Designing a nanobody against the ribonuclease P protein component

An aspartate in a loop of the ribonuclease P protein component gives this site its character: it presents a negative charge beside a proline and another aspartate, in an otherwise largely nonpolar patch. Every structure and binding outcome described here is computed by a model, not measured.

The target sequence is: MTPPETPTSGTATQGTESPAVSVCLDVMKKRSDFLAAARARKQGTKAMMVQARKRRATESVDPDVIRIGYTCSKKVGNAVARNRAKRRMREVARLVLPKVGKPGWDYVLIGRRDETAVRDFVSLQGDLKYALKKLHSDG

The starting nanobody is: EVQLVESGGGLVQAGGSLRLFCAASGFTDTIATDAWLRQAPGKRREWVALIRDDGTTFYADSVKDRFTISRDNAKNTVSLQMNSLKPEDTAIYFCARRLSLFSRLWGQGTQVTVSS

Backbone model:
């Protein structure tokens, strides 16, 4: 439940006893963040390439937040094909990251030509789980 | 049932000190990652300090060496000692506790105002 956006005047007082809850997952949008992830370790799978990095303590980013980025090369196809691949990667990340993601890490999922859009969804989840297990074991 | 309540905010002159407290109640698990964040007027909320369940602490560059986060597990409180305060530290300060990998419980916040 999000906190109230606007304080209500004194005409209708509603209790706000419920605690405010927010999400600790940010979608990466800055090119510099993508570039930093591209210089870090990566793990390929059948349907995607995964980059992962543990953020340094000197970065001004909340160490409890997980950041996730999605991209495709132009080899995946036109904008429609790329958006479809990204949608599938976002859904897989929503299911897998809560179980195996680590606070303070950046992840970038990179769609592959012909595989990301059509791979069996359970298998796609397995690909991400495998990649993260490998990438986390080197840290 | 679960809640976080901040206290200790107020008006202080530059160079002064304040200690903020965050009382956690209704939790059955004492192992937690807790944080202080702040939101200055016209700015996005930014993290300030964090203490992990294993006791490891982290600080934003802007407060490093001036602020200290600590936890009292017996009282289920987290505190933020703020020294050498600057007008730039003026903000609403929130404590937060991680509930799951992707979710964090927030308190209502306490105002800190640092006058020059």
């Amino acid at each position: 439940m999000t906190p109230p956006e606007t304080p209500t005047s004194g005409t209708a007082t509603q209790g706000t006893e419920s605690p405010a809850v927010s999400v600790c997952l940010d979608v990466m949008k800055k090119r510099s963040d993508f570039l930093a992830a591209a210089r870090a370790r990566k793990q390929g799978t059948k349907a995607m390439m995964v980059q992962a990095r543990k953020r340094r303590a000197t970065e001004s980013v909340d160490p409890d937040v997980i950041r996730i980025g999605y991209t495709c090369s132009k080899k995946v196809g036109n904008a429609v094909a790329r958006n479809r691949a990204k949608r599938r990667m976002r859904e897989v990340a929503r299911l897998v990251l809560p179980k195996v993601g680590k606070p303070g890490w950046d992840y970038v999922l990179i769609g592959r030509r012909d595989e990301t859009a059509v791979r069996d969804f359970v298998s796609l989840q397995g690909d991400l789980k495998y990649a993260l297990k490998k990438l986390h074991s080197d840290g | 049932e679960v809640q976080l309540v901040e206290s200790g905010g107020g008006l202080v002159q530059a160079g002064g000190s304040l200690r903020l407290f965050c009382a956690a109640s209704g939790f059955t698990d004492t192992i937690a990652t807790d944080a202080w964040l702040r939101q200055a007027p016209g700015k996005r909320r930014e993290w300030v300090a964090l203490i992990r369940d294993d006791g490891t602490t982290f600080y934003a560059d802007s407060v490093k060496d001036r602020f200290t986060i600590s936890r009292d597990n017996a009282k289920n409180t987290v505190s933020l000692q703020m020294n050498s305060l600057k007008p730039e530290d003026t903000a609403i300060y929130f404590c937060a506790r991680r509930l799951s990998l992707f979710s964090r419980l927030w308190g209502q916040g306490t105002q800190v105002t640092v006058s020059s």

Numbering runs sequentially along each chain, without an antibody scheme. The aspartate is target D64. Binder R98 forms a salt bridge with it, and binder R104 with both D64 and D62. Binder W47, L50 and F58 gather around target P63, while the binder's CDR3 loop and W106 run alongside target A20 to C24. Each variant is made from, and compared with, the best design so far, called the incumbent.

1. Can R104->E, in CDR3, be regarded as beneficial for engaging the target? No, it is predicted to be highly detrimental. Besides its salt bridges, the arginine lies against target C24 and shares a backbone hydrogen bond with target S22. The variant cannot be placed reliably, but glutamate would presumably be repelled by the aspartates.

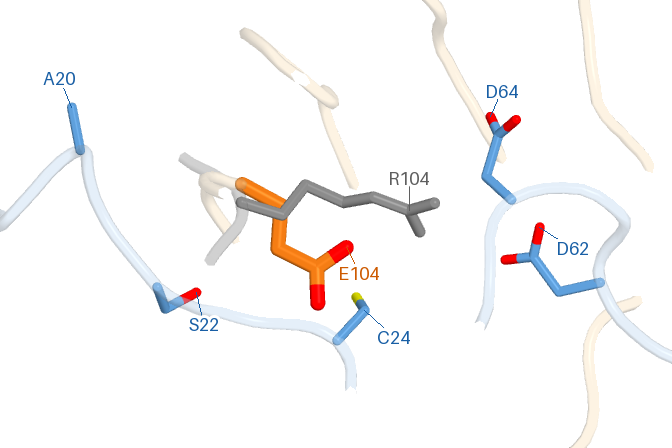
R104->E near target S22, C24, D62 and D64, with the old side chain gray, the new one orange and target residues blue. In every panel, a dashed line is a polar contact in that particular model; the description keeps to bonds found in a majority of the models.

2. Does the R104->Y variant retain less affinity than the incumbent? Yes, it is predicted to retain far less. No dependable pose emerges. Tyrosine is neutral, so losing the salt bridges may be damaging even without added repulsion.

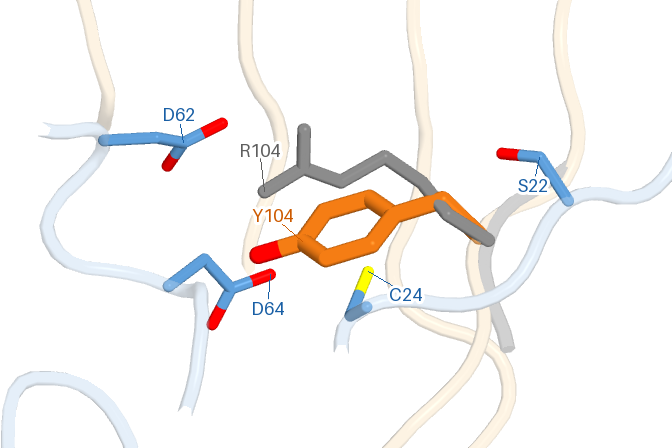
R104->Y laid onto the earlier pose, beside target S22, C24, D62 and D64.

3. Does binding rise after R104->I? No, modelled binding falls sharply. The variant's placement is uncertain, but a short, branched hydrocarbon has neither the reach nor the charge to pair with target D62 and D64.

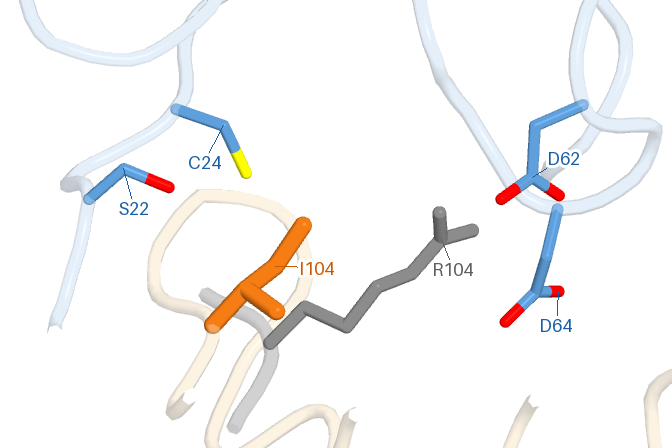
R104->I with target S22, C24, D62 and D64.

4. If the incumbent acquires R98->N, also in CDR3, which way would binding move? Steeply downward, the model predicts. The arginine pairs with target D64, and the variant finds no convincing fit. Asparagine can form hydrogen bonds, but being shorter and uncharged it probably cannot replace that salt bridge.

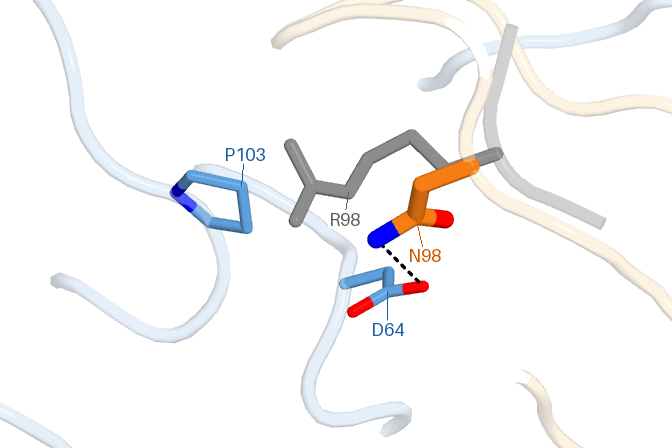
R98->N with target D64 and P103.

5. Is R98->F likely to strengthen binding? No, it is expected to weaken it greatly. Again the pose is unresolved. Phenylalanine offers bulk without charge, so both replacements suggest that attraction to target D64 is what matters here.

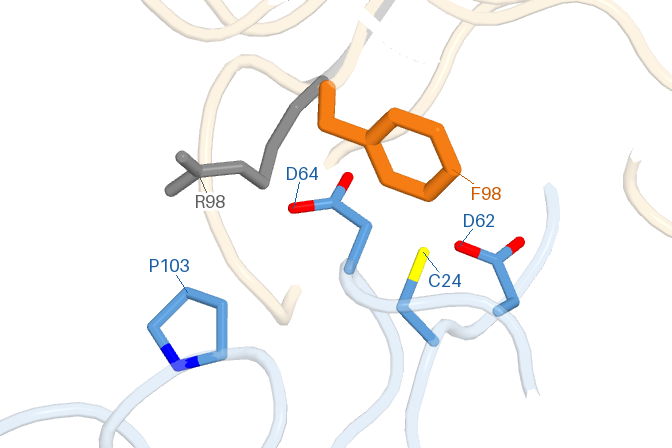
R98->F laid onto the earlier pose, near target C24, D62, D64 and P103.

6. Can L50->D, in CDR2, be considered beneficial? No, it is computed to be detrimental. The leucine rests against target P63 and D64. The new contacts are uncertain, but aspartate would remove nonpolar cover from the proline and bring negative charge to an acidic loop.

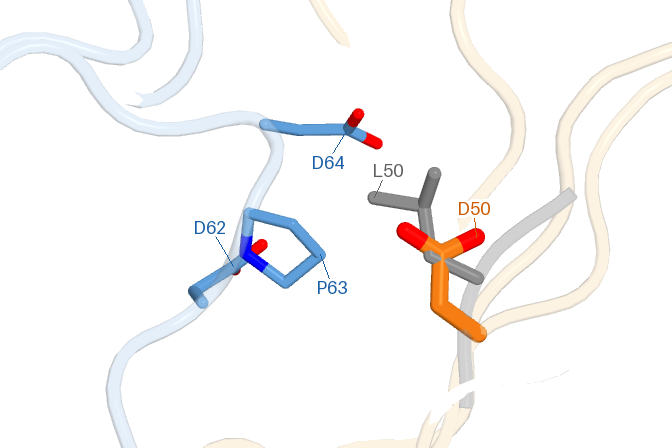
L50->D beside target D62, P63 and D64.

7. Does the F102->Y variant hold less affinity than the incumbent? No, its predicted affinity is about the same, and the change is not kept. Both CDR3 rings touch target I66, L97 and P98, and the backbone hydrogen bond to target C24 persists, while tyrosine trades target L25 for V23. Elsewhere, binder D61 gains target S60, binder L101 loses target I66 and G101, and binder L105 loses target P19. The added hydroxyl seems tolerated without bringing an advantage.

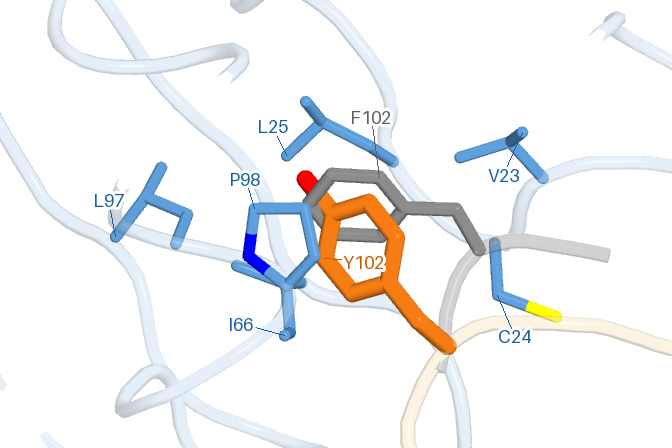
F102->Y among target V23, C24, L25, I66, L97 and P98.

8. Does binding rise after L101->I, next door in CDR3? No, it stays roughly flat in the model, so leucine remains. Leucine touches target I66, P98, G101 and P103, whereas isoleucine keeps only P98, and binder D61 gains target S60. The lost contacts may contribute little, or the gain may offset them.

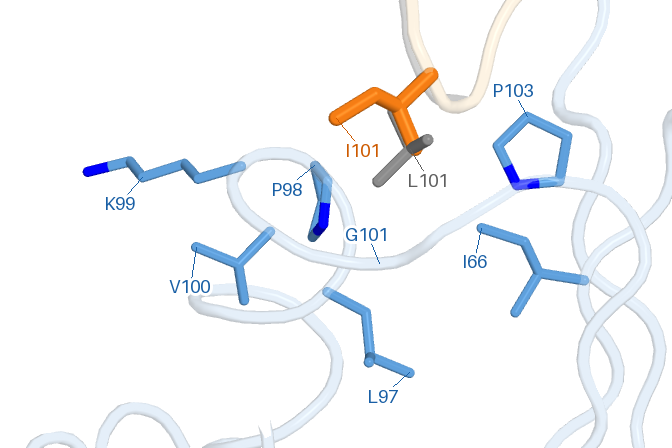
L101->I with target I66, P98, G101 and P103.

9. Were the incumbent to acquire R52->Q/L105->V, where would binding go? Downward, by prediction. Binder R52, in CDR2, only grazes target P63 and P103, while binder L105, in CDR3, leans on target P19. The variant has no trustworthy pose, and with both changes made together neither can be singled out.

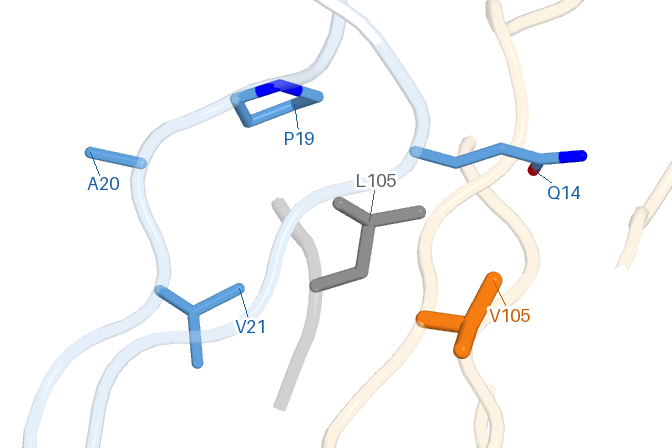
The L105->V change with target Q14, P19, A20 and V21.

10. Is R104->F likely to strengthen binding? No, it is predicted to weaken it severely. The model cannot settle on an arrangement. As with the other replacements here, the likely cost is the loss of positive charge facing target D62 and D64.

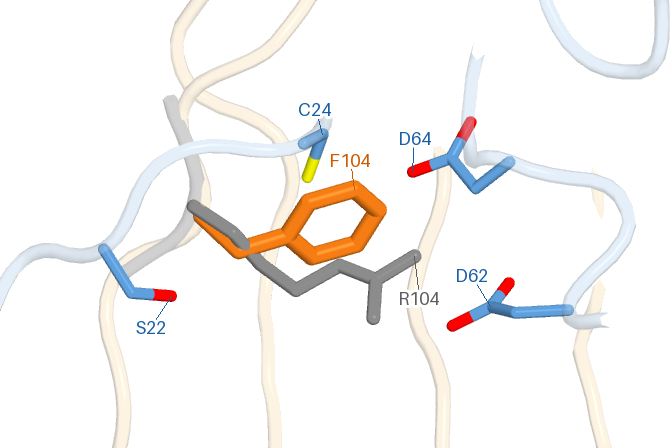
R104->F laid onto the earlier pose, with target S22, C24, D62 and D64.

11. Can R52->H be regarded as helpful for engaging the target? No, the model finds it detrimental. The arginine's marginal contact with target P63 and P103 does not explain this, and the variant has no reliable pose. The result does suggest that losing R52 could have contributed in variant 9.

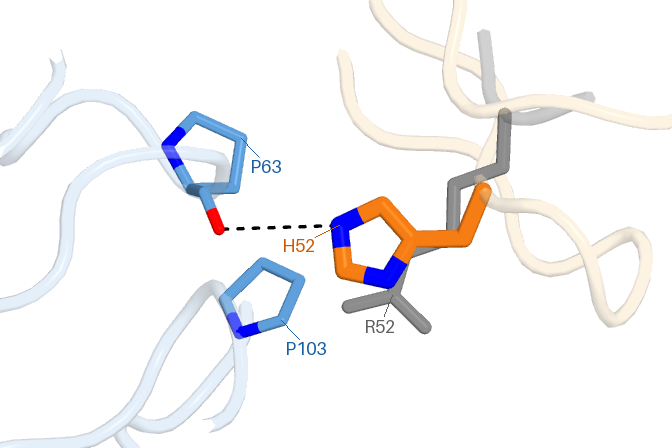
R52->H near target P63 and P103.

12. Does the F102->I variant retain less affinity than the incumbent? No, it is predicted to hold more, and it becomes the incumbent. Isoleucine keeps the backbone hydrogen bond to target C24 and contact with I66 and P98, exchanging L25 and L97 for V23. Binder L101 trades target I66 for V100, and binder D61 gains target S60. Tyrosine also reaches V23 without benefit, so the advantage may lie in how a smaller, branched side chain fits this nonpolar patch.

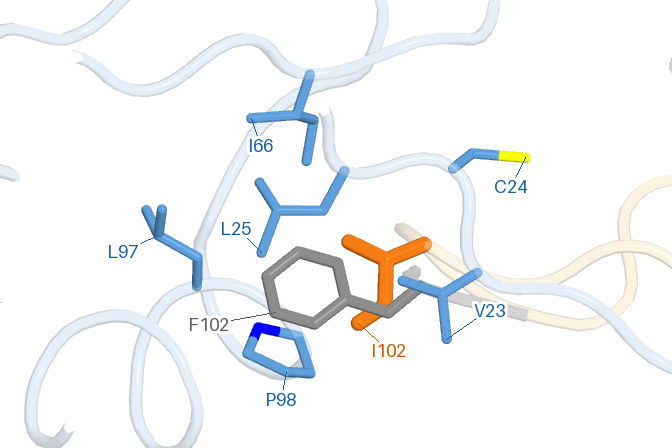
F102->I among target V23, C24, L25, I66, L97 and P98.

13. Does binding rise after S100->G, in CDR3? Yes, computed binding rises, and the change is carried forward. Neither residue touches the target consistently, and binder W106 loses its packing against target S22, so contacts do not explain the gain. Glycine may let the loop turn with less strain.

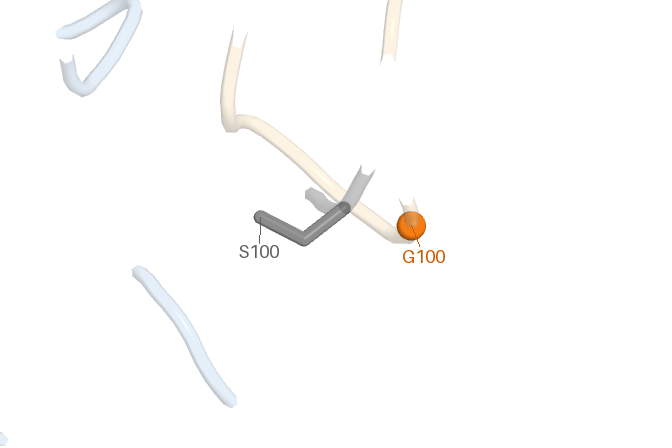
S100->G, with no target residue close enough to be drawn.

14. If the incumbent takes on L105->Y, which way would binding move? Upward, the model predicts, making this variant the incumbent. By this stage the leucine only brushes target A20 and V21, whereas tyrosine sits against P19 and V21. The pose also shifts: binder T33, in CDR1, now touches and hydrogen-bonds to target D64, while binder L99 leaves target V21. The benefit could come from the local packing, the shift or both.

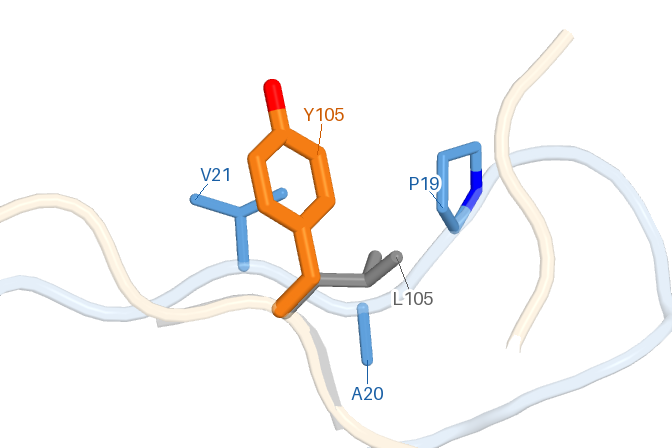
L105->Y with the old binder laid onto the new pose, beside target P19, A20 and V21.

15. Is T33->S/Y105->V likely to strengthen binding? Yes, it is predicted to, and both changes are kept. Serine preserves the hydrogen bond to target D64 without threonine's packing, and valine keeps target P19 but gives up V21. Reduced contact does not explain the improvement, and neither change can be credited alone. Valine at this position also appears in the poorer variant 9, which shows why a paired result cannot settle the value of either member.

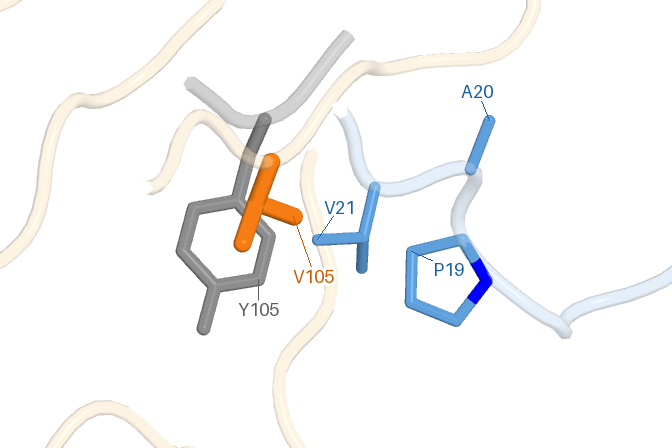
The Y105->V change with target P19, A20 and V21.

The best design overall is variant 15: EVQLVESGGGLVQAGGSLRLFCAASGFTDTIASDAWLRQAPGKRREWVALIRDDGTTFYADSVKDRFTISRDNAKNTVSLQMNSLKPEDTAIYFCARRLGLISRVWGQGTQVTVSS

Relative to the start it carries T33->S/S100->G/F102->I/L105->V. It is predicted to bind far better, with moderate confidence in the modelled interface.

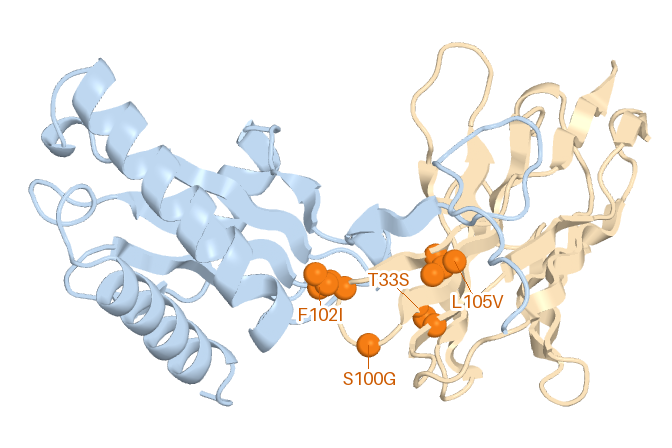
The final complex, with the target pale blue, the binder pale orange and side chains that differ from the start as orange spheres.

Against this target, the predictions favor arginines at binder positions 98 and 104, both paired with target D64 and the latter also with D62. In the best design, a small hydroxyl-bearing residue at binder 33 also hydrogen-bonds to D64, and nonpolar binder W47, L50 and F58 surround target P63. The backbones of binder 102, 104 and 106 pair with those of target C24, S22 and A20, respectively.

The predictions also favor isoleucine over the aromatic rings tried at binder 102, glycine at 100 and keeping arginine at 52. Position 101 accepts leucine or isoleucine, and 105 can meet target P19 with valine or tyrosine. They argue against aspartate at binder 50, beside the acidic loop, and most strongly against giving up the positive charge at binder 98 or 104.